# Tuning a minibinder against an HPt domain protein

The target was a histidine phosphotransfer (HPt) domain-containing protein from a Chitinophagaceae bacterium. Its binding site was mostly helical, mixing hydrophobic side chains with charged and polar ones, and faced the first two helices of a 78-residue minibinder.

Target sequence: MSYNFNPRIDRDFIISMYEEDYPYIAEVFSTTYNQLEPELQLLKQTYFKNDLEATRRLVHKLKPAYGFVGLKEIEALCQDFENRCQTATTTSDLSASFHALMPALEEGCDIIKQEIEKLTAYKP

Starting binder: HKTRAERDKDYAQLLLRIIDRLISRIRRLQKNGIPYPQSWFKELEKRFKAAGGLIPPGSEDAKTPRALYRRYEAAKAA

In silico complex, binder last:
């Protein structure tokens, strides 16, 4: 049976970027997870300290990382949040947007972690 | 265990490897007359711009995002 990505992951993008080099795809996902996971904790801390510019910079940094693993919906949510930062005065102006974004970012990390396990176990 | 700076460096090195492999693949396809998706360059431009702050200061000029972007642009024009 061929390898099946989580349906949230854009398979055509992954194959177009990395071909069918599944050990390499596993490396991309593992390195991305290691980058993202600690940054989510820092993002929460930064937001609740009311540091709007640092919050925006963190989301800007996370956005492409989700993109490289084919999680386009989460990348788009990051972009939407950044756009809202442009008109916000304080982090409280972003409360609804942040509370929608943060669970999506966490779910994205869980998807990546599970995919690493599948990729590591895959024998073509 | 790793610091934030060390993680940023690891990720920047990954991005450089991704770029180098894709450039090499494009050159190989061009040499053999094999078509490739033109949308790859648009996605690469987007990712290069977003990744500019991920590559640590002091990287070799030939491996900076700007240098890789120039190689990418040159490959696209050929």
């Amino acid at each position: 049976m061929s390898y099946n990505f989580n349906p949230r992951i854009d398979r055509d993008f992954i194959i177009s970027m990395y071909e069918e080099d599944y050990p390499y795809i596993a490396e991309v996902f593992s390195t991305t997870y290691n980058q993202l996971e600690p940054e989510l904790q820092l993002l929460k801390q930064t937001y609740f300290k009311n540091d709007l510019e640092a919050t925006r910079r963190l989301v800007h940094k996370l956005k492409p990382a989700y993109g490289f693993v084919g999680l386009k919906e989460i990348e788009a949510l990051c972009q939407d949040f950044e756009n809202r930062c442009q008109t916000a005065t304080t982090t409280s102006d972003l409360s609804a947007s942040f509370h929608a974004l943060m669970p999506a970012l966490e779910e994205g990390c869980d998807i990546i972690k599970q995919e690493i396990e599948k990729l590591t176990a895959y024998k073509p | 265990h790793k610091t934030r700076a060390e993680r940023d460096k690891d990720y920047a090195q990954l991005l450089l490897r991704i770029i180098d492999r894709l450039i090499s693949r494009i050159r190989r396809l061009q040499k053999n007359g094999i078509p490739y998706p033109q949308s790859w360059f648009k996605e690469l431009e987007k990712r290069f711009k977003a990744a500019g702050g991920l590559i640590p200061p002091g990287s070799e000029d030939a491996k900076t995002p700007r240098a890789l972007y120039r190689r990418y642009e040159a490959a696209k024009a050929a």

Every structure and effect reported here came from prediction rather than measurement. Each mutant was made from the best binder so far, the current lead, and compared with it. All mutations were in the binder.

## Mutant 1

Leu14 to Val was paired with Glu43 to Lys. Leu14, in helix 1, lay against target Val28 and Thr31, while Glu43, in helix 2, grazed target Phe13.

When introduced into this binder, the pair was predicted to impair binding severely. Val14 kept both partners, and Lys43 had none. The shorter, β-branched valine may have fitted less snugly or weakened the helix, but either mutation could have been responsible.

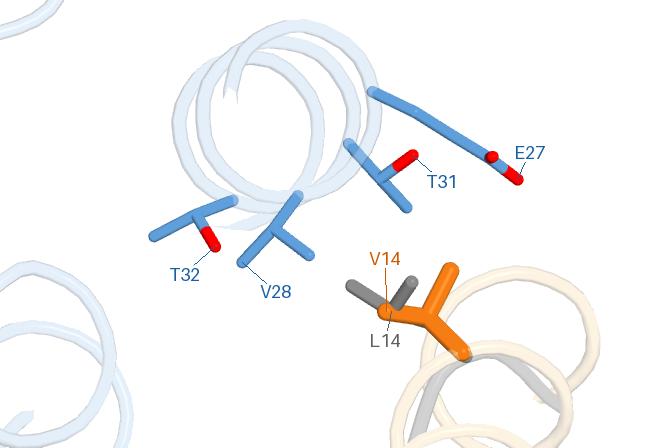
Leu14 to Val beside target Glu27, Val28, Thr31 and Thr32, with the old side chain gray, the new one orange and target residues blue. Each close-up shows one of several predicted models, with close polar atoms joined by dashes; the text follows the consensus of the predictions, so the two can differ.

## Mutant 2

Trp40 to His, in helix 2, accompanied Glu43 to Lys. Trp40 rested on target Ser16, and Glu43 brushed target Phe13.

The substitutions were roughly neutral for predicted affinity and were not kept. His40 touched target Phe13 and hydrogen-bonded to Ser16, while Lys43 sat near the like-charged target Lys72. Lysine was tolerable here, which cast suspicion on Val14 in mutant 1.

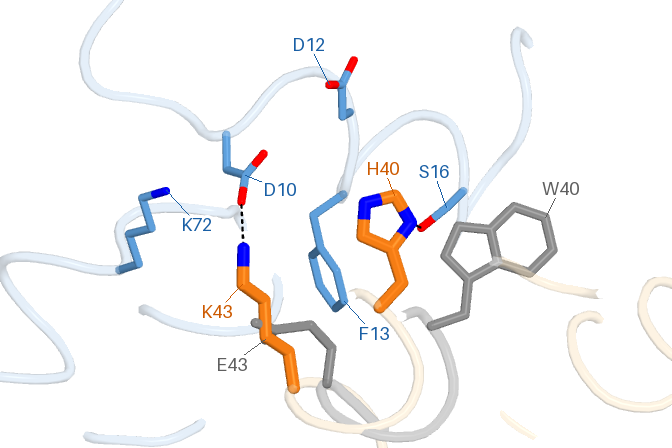
Trp40 to His and Glu43 to Lys near target Phe13, Ser16 and Lys72, with the old binder laid onto the new pose.

## Mutant 3

Ala50 to Ser altered a helix 2 residue resting on target Pro64.

The computed verdict was an equivalent binder, so the current lead stayed. Ser50 kept the proline contact, apparently being small enough to fit while gaining nothing from its hydroxyl.

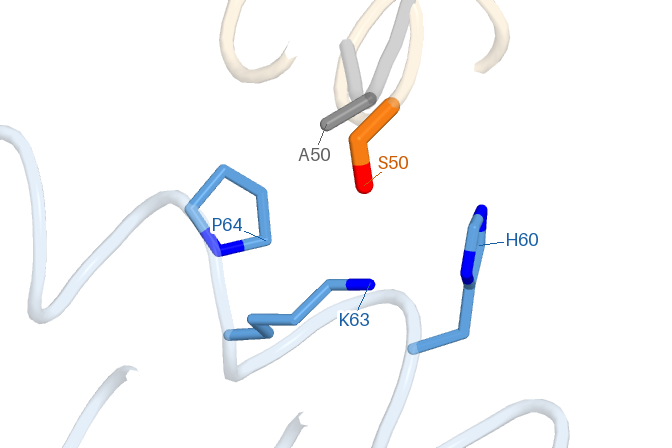
Ala50 to Ser beside target His60, Lys63 and Pro64.

## Mutant 4

Arg25 to Tyr came with Leu44 to Phe. Arg25, in helix 1, formed a salt bridge with target Glu19 and a hydrogen bond to the target's Ser16 backbone. Leu44, in helix 2, hardly reached target Met17.

For predicted binding, the pair was very harmful. Tyr25 still touched Glu19 but lost both polar interactions, while Phe44 met target Met17 and Phe68. The added hydrophobic contact may not have repaid that loss, or the ring may itself have crowded the interface.

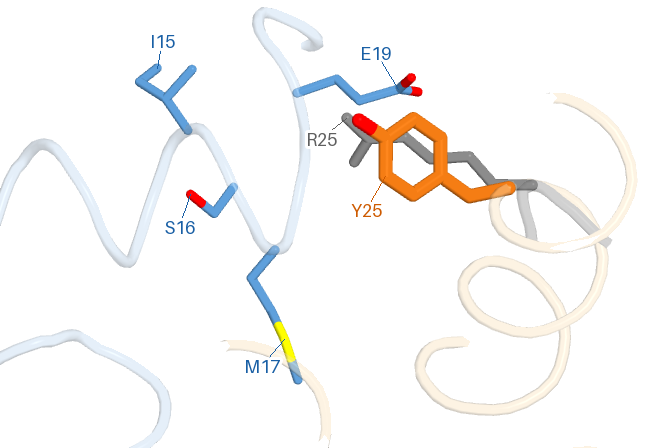
Arg25 to Tyr beside target Ile15, Ser16, Met17 and Glu19.

## Mutant 5

Leu14 to Val was combined with Glu43 to Ala. Leu14 contacted target Val28 and Thr31, and Glu43 skimmed target Phe13.

Against the current lead, the computed outcome was strongly negative. Val14 retained its partners, and Ala43 settled against Phe13. Two large losses now shared valine, implicating it, although the contacts did not reveal why.

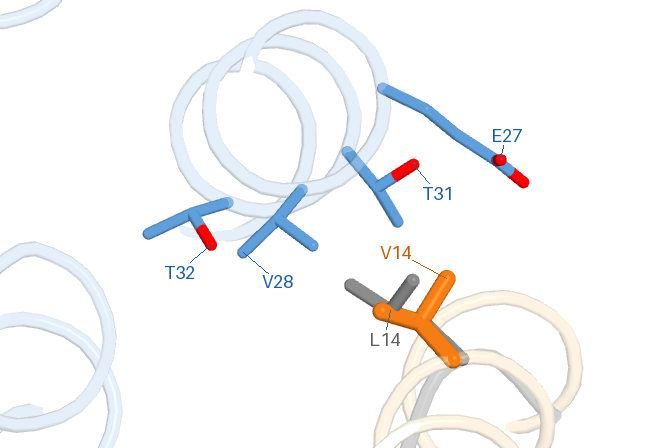
Leu14 to Val beside target Glu27, Val28, Thr31 and Thr32.

## Mutant 6

Ile23 to Thr, in helix 1, joined Lys49 to Glu, in helix 2. Neither original residue consistently touched the target.

In this binder, the mutations were predicted to improve binding, and the mutant became the current lead. Neither new residue made steady contact, but binder Tyr36 and Trp40 gained hydrogen bonds to target Ser16, the former through the serine's backbone. An indirect adjustment of the pose seemed plausible.

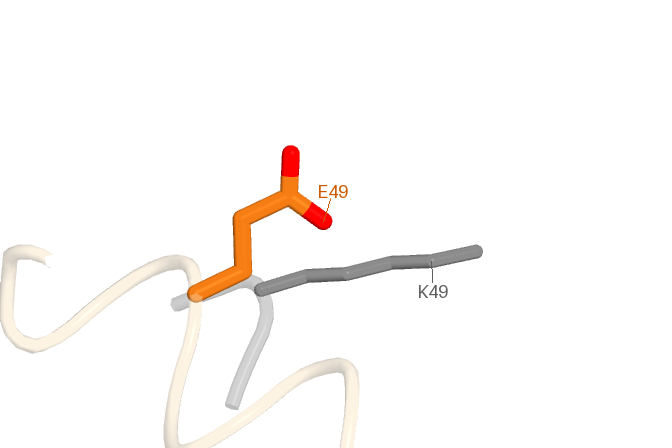
Lys49 to Glu, with no target residue close enough to draw.

## Mutant 7

Arg7 to Phe, Ile18 to Trp and Arg25 to Phe all fell in helix 1. Arg7 touched target Pro38 and paired with Glu39, Ile18 lay on target Tyr18, and Arg25 bound target Glu19 and the backbone of Ile15 and Ser16.

The substitutions sharply reduced predicted affinity. The mutant could not be placed reliably, so its contacts were unknown. Removing two salt bridges while adding three bulky rings offered several possible causes.

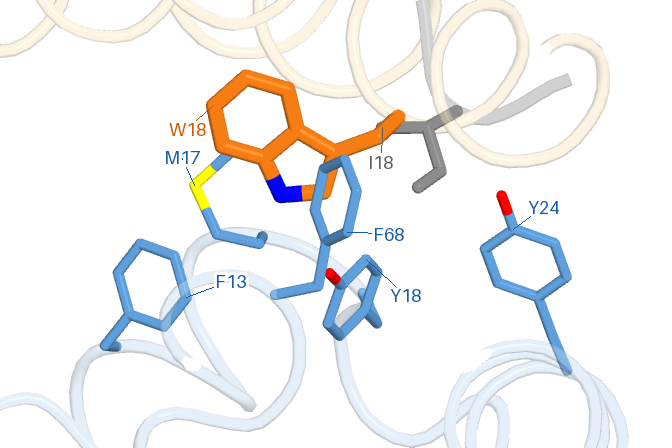
Ile18 to Trp among target Phe13, Met17, Tyr18, Tyr24 and Phe68.

## Mutant 8

Tyr11 to Glu, Ile18 to Trp and Arg21 to Phe were made together in helix 1. Tyr11 spanned target Thr31, Thr32, Gln35 and Ala65. Ile18 met target Tyr18, and Arg21 paired with target Asp21 while leaning on Tyr24.

The predicted verdict was a greatly impaired binder, again without a trustworthy pose. Glutamate probably could not replace tyrosine's broad packing surface. Trp18, shared with mutant 7, may also have been too large.

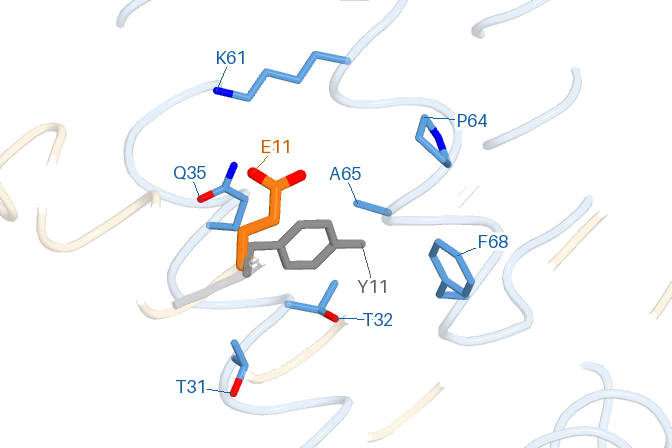
Tyr11 to Glu near target Thr31, Thr32, Gln35 and Ala65, with the mutant laid onto the earlier design's pose.

## Mutant 9

Ala51 to Lys changed a helix 2 residue that sat against target Pro64.

For modelled binding, the mutation was harmful. Lys51 left the proline and only grazed target Lys61. Binder Ile18 gained target Phe68, but binder Tyr36 lost its hydrogen bond and Trp40 its packing on target Ser16 and Met17. A long, positive side chain probably fitted poorly here and displaced the helix.

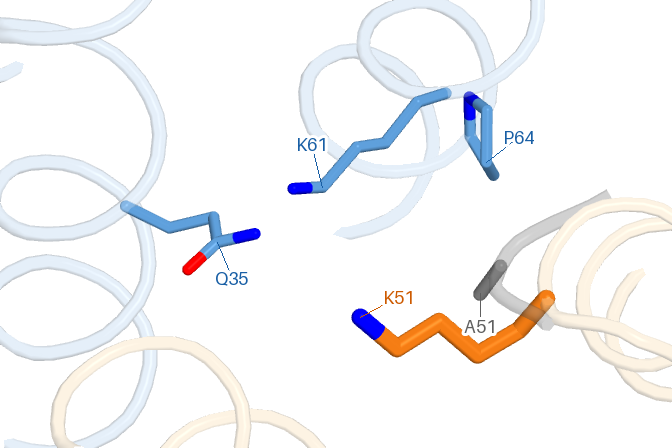
Ala51 to Lys beside target Gln35, Lys61 and Pro64.

## Mutant 10

Leu29 to Tyr replaced a helix 1 residue with no lasting target contact.

Compared with the current lead, the computed outcome was positive, and Tyr29 was carried forward. It made no steady contact either, but binder Arg7, Tyr11 and Leu14 gained target Asn34, Phe68 and Glu27, respectively. Arg7 lost its salt bridge, Tyr11 left target Ala65, and binder Tyr36 lost its hydrogen bond. This reshuffling did not clearly explain the gain.

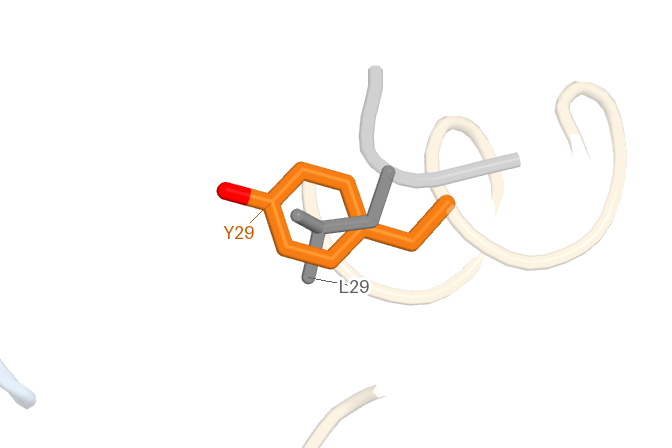
Leu29 to Tyr, with no target residue close enough to draw.

## Mutant 11

This mutant combined Asp10 to Tyr and Leu22 to Met, in helix 1, with Glu43 to Lys. Asp10 grazed target Thr31, Leu22 lay on target Met17, and Glu43 now rested on target Phe13 and Met17.

Once introduced, the trio was predicted to impair binding. Tyr10 leaned on Thr31 and Lys43 kept both partners, but Met22 only skimmed target Ser16 and Met17. Binder Trp40 also lost its hydrogen bond. Looser packing around the target's Met17 was one possible cause.

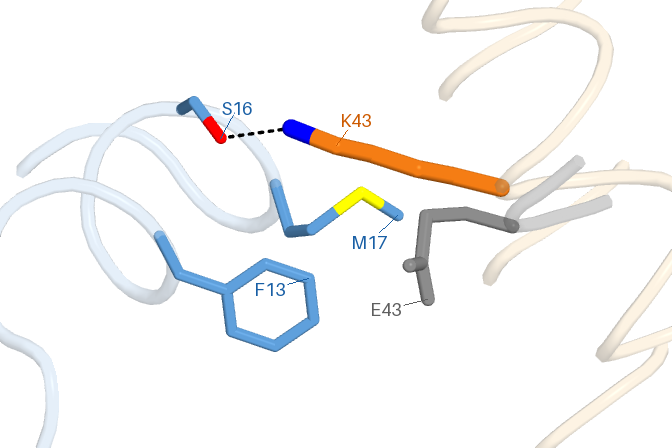
Glu43 to Lys beside target Phe13, Ser16 and Met17.

## Mutant 12

Arg7 to Leu came with Glu43 to Asp and Leu54 to Glu. Arg7 touched target Asn34 and Pro38, Glu43 met target Phe13 and Met17, and Leu54, in helix 2, brushed target Gln35.

The substitutions greatly reduced predicted affinity. Leu7 kept its partners, but Asp43 and Glu54 had none. Binder Lys46 lost its salt bridge to target Glu75, and binder Asp8 approached the like-charged target Glu39. A more negative binder probably suited these acidic surroundings poorly.

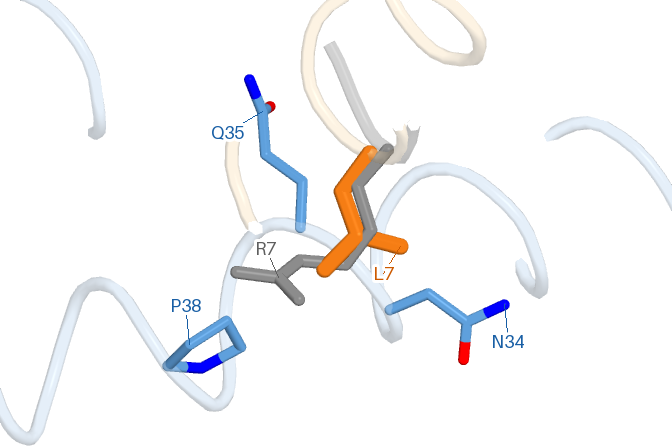
Arg7 to Leu beside target Asn34, Gln35 and Pro38.

## Mutant 13

Leu14 to Ser was paired with Arg25 to Gln. Leu14 covered target Glu27, Val28 and Thr31, while Arg25 held target Glu19 and the Ser16 backbone.

The computed verdict was an impaired binder. Ser14 hydrogen-bonded to Thr31 but reached neither other partner, and Gln25 scarcely met Glu19. The new hydrogen bond apparently could not offset the lost packing and charge pairing.

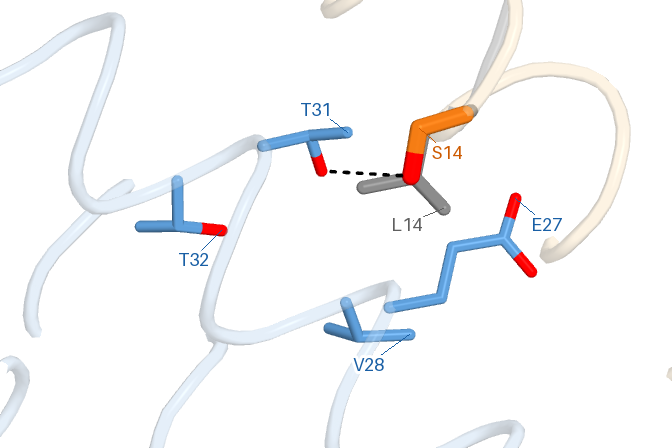
Leu14 to Ser beside target Glu27, Val28, Thr31 and Thr32.

## Mutant 14

Leu14 to Asp, Arg17 to Lys and Ala50 to Asp were combined. Leu14 lay across target Glu27, Val28 and Thr31, its helix 1 neighbor Arg17 paired with that Glu27, and Ala50 touched target Phe68.

For predicted binding, the set was very harmful. Asp14 just reached Thr31, Lys17 lost the salt bridge, and Asp50 met target Pro64 close to Glu75. Placing acids near the target's own acids while shedding hydrophobic contact probably contributed.

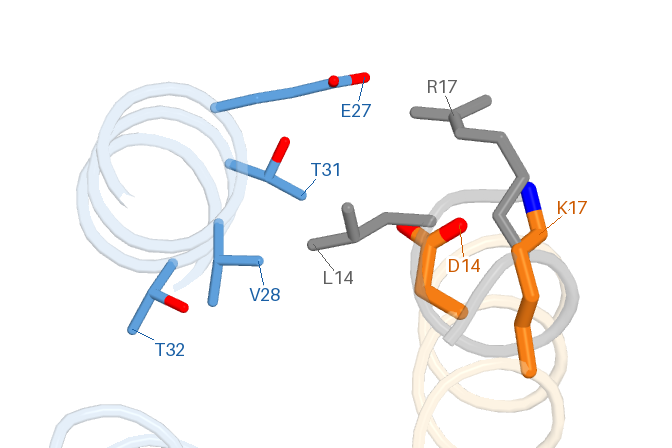
Leu14 to Asp and Arg17 to Lys beside target Glu27, Val28, Thr31 and Thr32.

## Mutant 15

Arg21 to Lys and Arg47 to Ala accompanied Lys76 to Arg. Arg21 formed salt bridges with target Glu19 and Asp21 and rested on Tyr24. Arg47, in helix 2, hydrogen-bonded to target Tyr18 and touched Phe68. Lys76, in helix 3, had no steady partner.

Relative to the current lead, the computed outcome was positive, and all three were kept. Lys21 retained only Tyr24, Ala47 only Phe68, and Arg76 stayed out of contact. Among other shifts, binder Tyr11 and Ala50 regained target Ala65 and Pro64. Less bulk may have let the helices settle, but no single mutation could be credited.

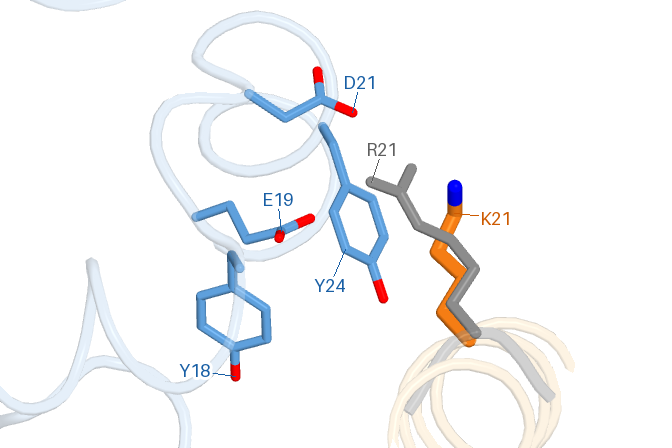
Arg21 to Lys beside target Tyr18, Glu19, Asp21 and Tyr24.

## Mutant 16

Ala74 to Lys, in helix 3, came with Ala78 to Ser at the C-terminus. Neither alanine engaged the target.

In this binder, the pair had essentially no predicted effect and was dropped. Both new residues stayed clear of the target, consistent with that result, although binder Ala50 lost contact with target Pro64.

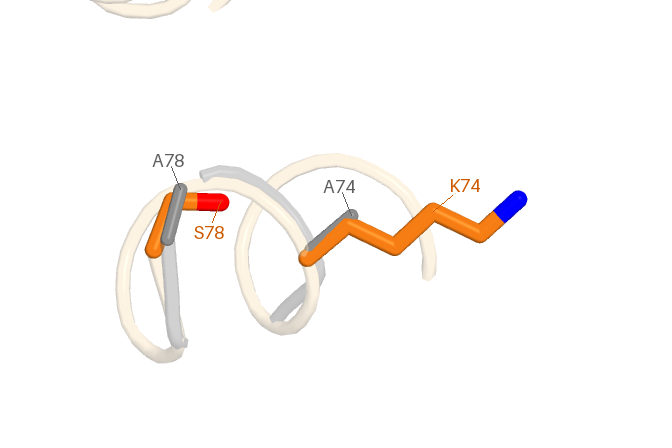
Ala74 to Lys and Ala78 to Ser, with no target residue close enough to draw.

## Mutant 17

Arg7 to Ala joined Tyr29 to His and Ala47 to Ser. Arg7 leaned on target Pro38, Tyr29 now grazed target Glu19, and Ala47 met target Phe68.

The substitutions reduced predicted affinity. Ala7 only brushed target Asn34 and Gln35, His29 had no partner, and Ser47 kept Phe68. As in mutant 12, binder Asp8 neared target Glu39, suggesting that Arg7 helped balance charge there. Replacing the beneficial Tyr29 may also have cost something.

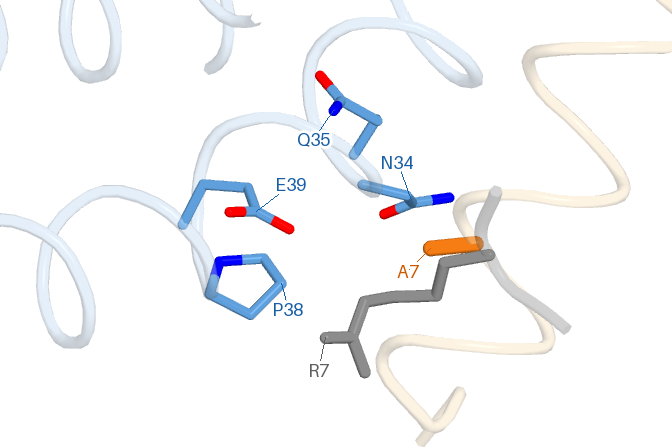
Arg7 to Ala beside target Asn34, Gln35, Pro38 and Glu39.

## Mutant 18

Ile18 to Val was paired with Glu43 to Gln. Ile18 rested on target Tyr18, and Glu43 on target Phe13 and Met17.

The predicted verdict was an equivalent binder, leaving the current lead in place. Both new residues preserved those contacts. Position 18 apparently tolerated slight trimming, and position 43 did not seem to need its charge.

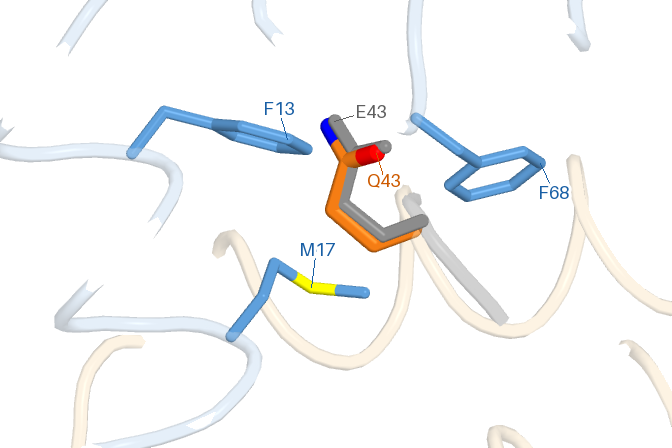
Glu43 to Gln beside target Phe13, Met17 and Phe68.

## Mutant 19

Pro65 to Tyr altered a helix 3 residue with no steady target contact.

For modelled binding, the mutation was beneficial, and it was kept. Tyr65 had no target partner either, so contacts did not explain the gain. Replacing proline may have steadied the binder's fold.

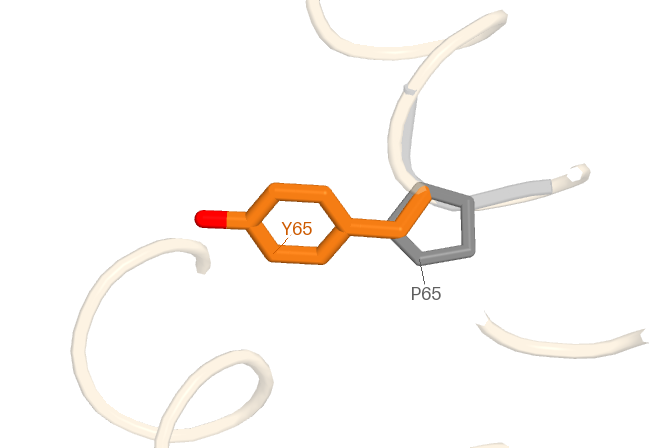
Pro65 to Tyr, with no target residue close enough to draw.

## What the target favored

Mutant 19 was the best design overall, with a confidently modelled interface and far better predicted binding than the start. It carried Arg21 to Lys, Ile23 to Thr, Leu29 to Tyr, Arg47 to Ala, Lys49 to Glu, Pro65 to Tyr and Lys76 to Arg.

Final binder: HKTRAERDKDYAQLLLRIIDKLTSRIRRYQKNGIPYPQSWFKELEKAFEAAGGLIPPGSEDAKTYRALYRRYEAARAA

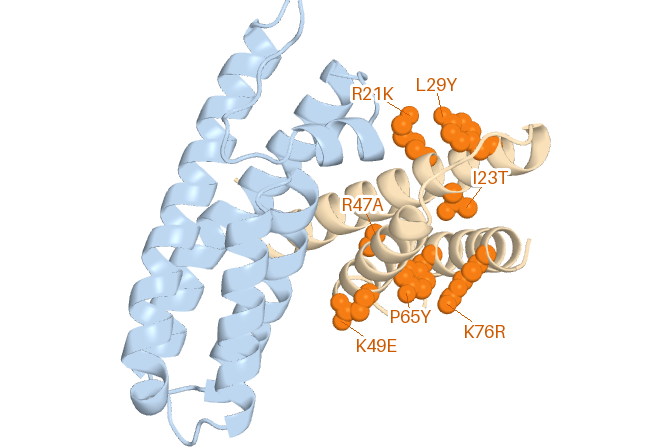
The final complex, with the target pale blue, the binder pale orange and side chains that differ from the start as orange spheres.

The predictions favored a hydrophobic face on helix 1: aromatic Tyr11 across target Thr31, Thr32, Gln35 and Ala65, Leu14 on target Val28, and aliphatic residues at 15, 18 and 22 against target Phe68, Tyr18 and Met17. Around it, binder Arg4 and Arg7 paired with target Glu39, Arg17 with target Glu27, Arg25 with target Glu19, and Asp8 with target Lys61.

On helix 2, they favored small residues at 47, 50 and 51, near target Phe68 and Pro64, and a hydrogen-bonding ring at 40 for target Ser16. Binder Lys46 and Glu49 added polar links to target Glu75 and His60. Tyrosines at 29 and 65 helped without steady contact.

The predictions argued against lysine at 51 and, less certainly because those mutations came in groups, against shrinking Leu14, putting tryptophan at 18, replacing Tyr11, Arg7 or Arg25, and adding acids beside the target's glutamates.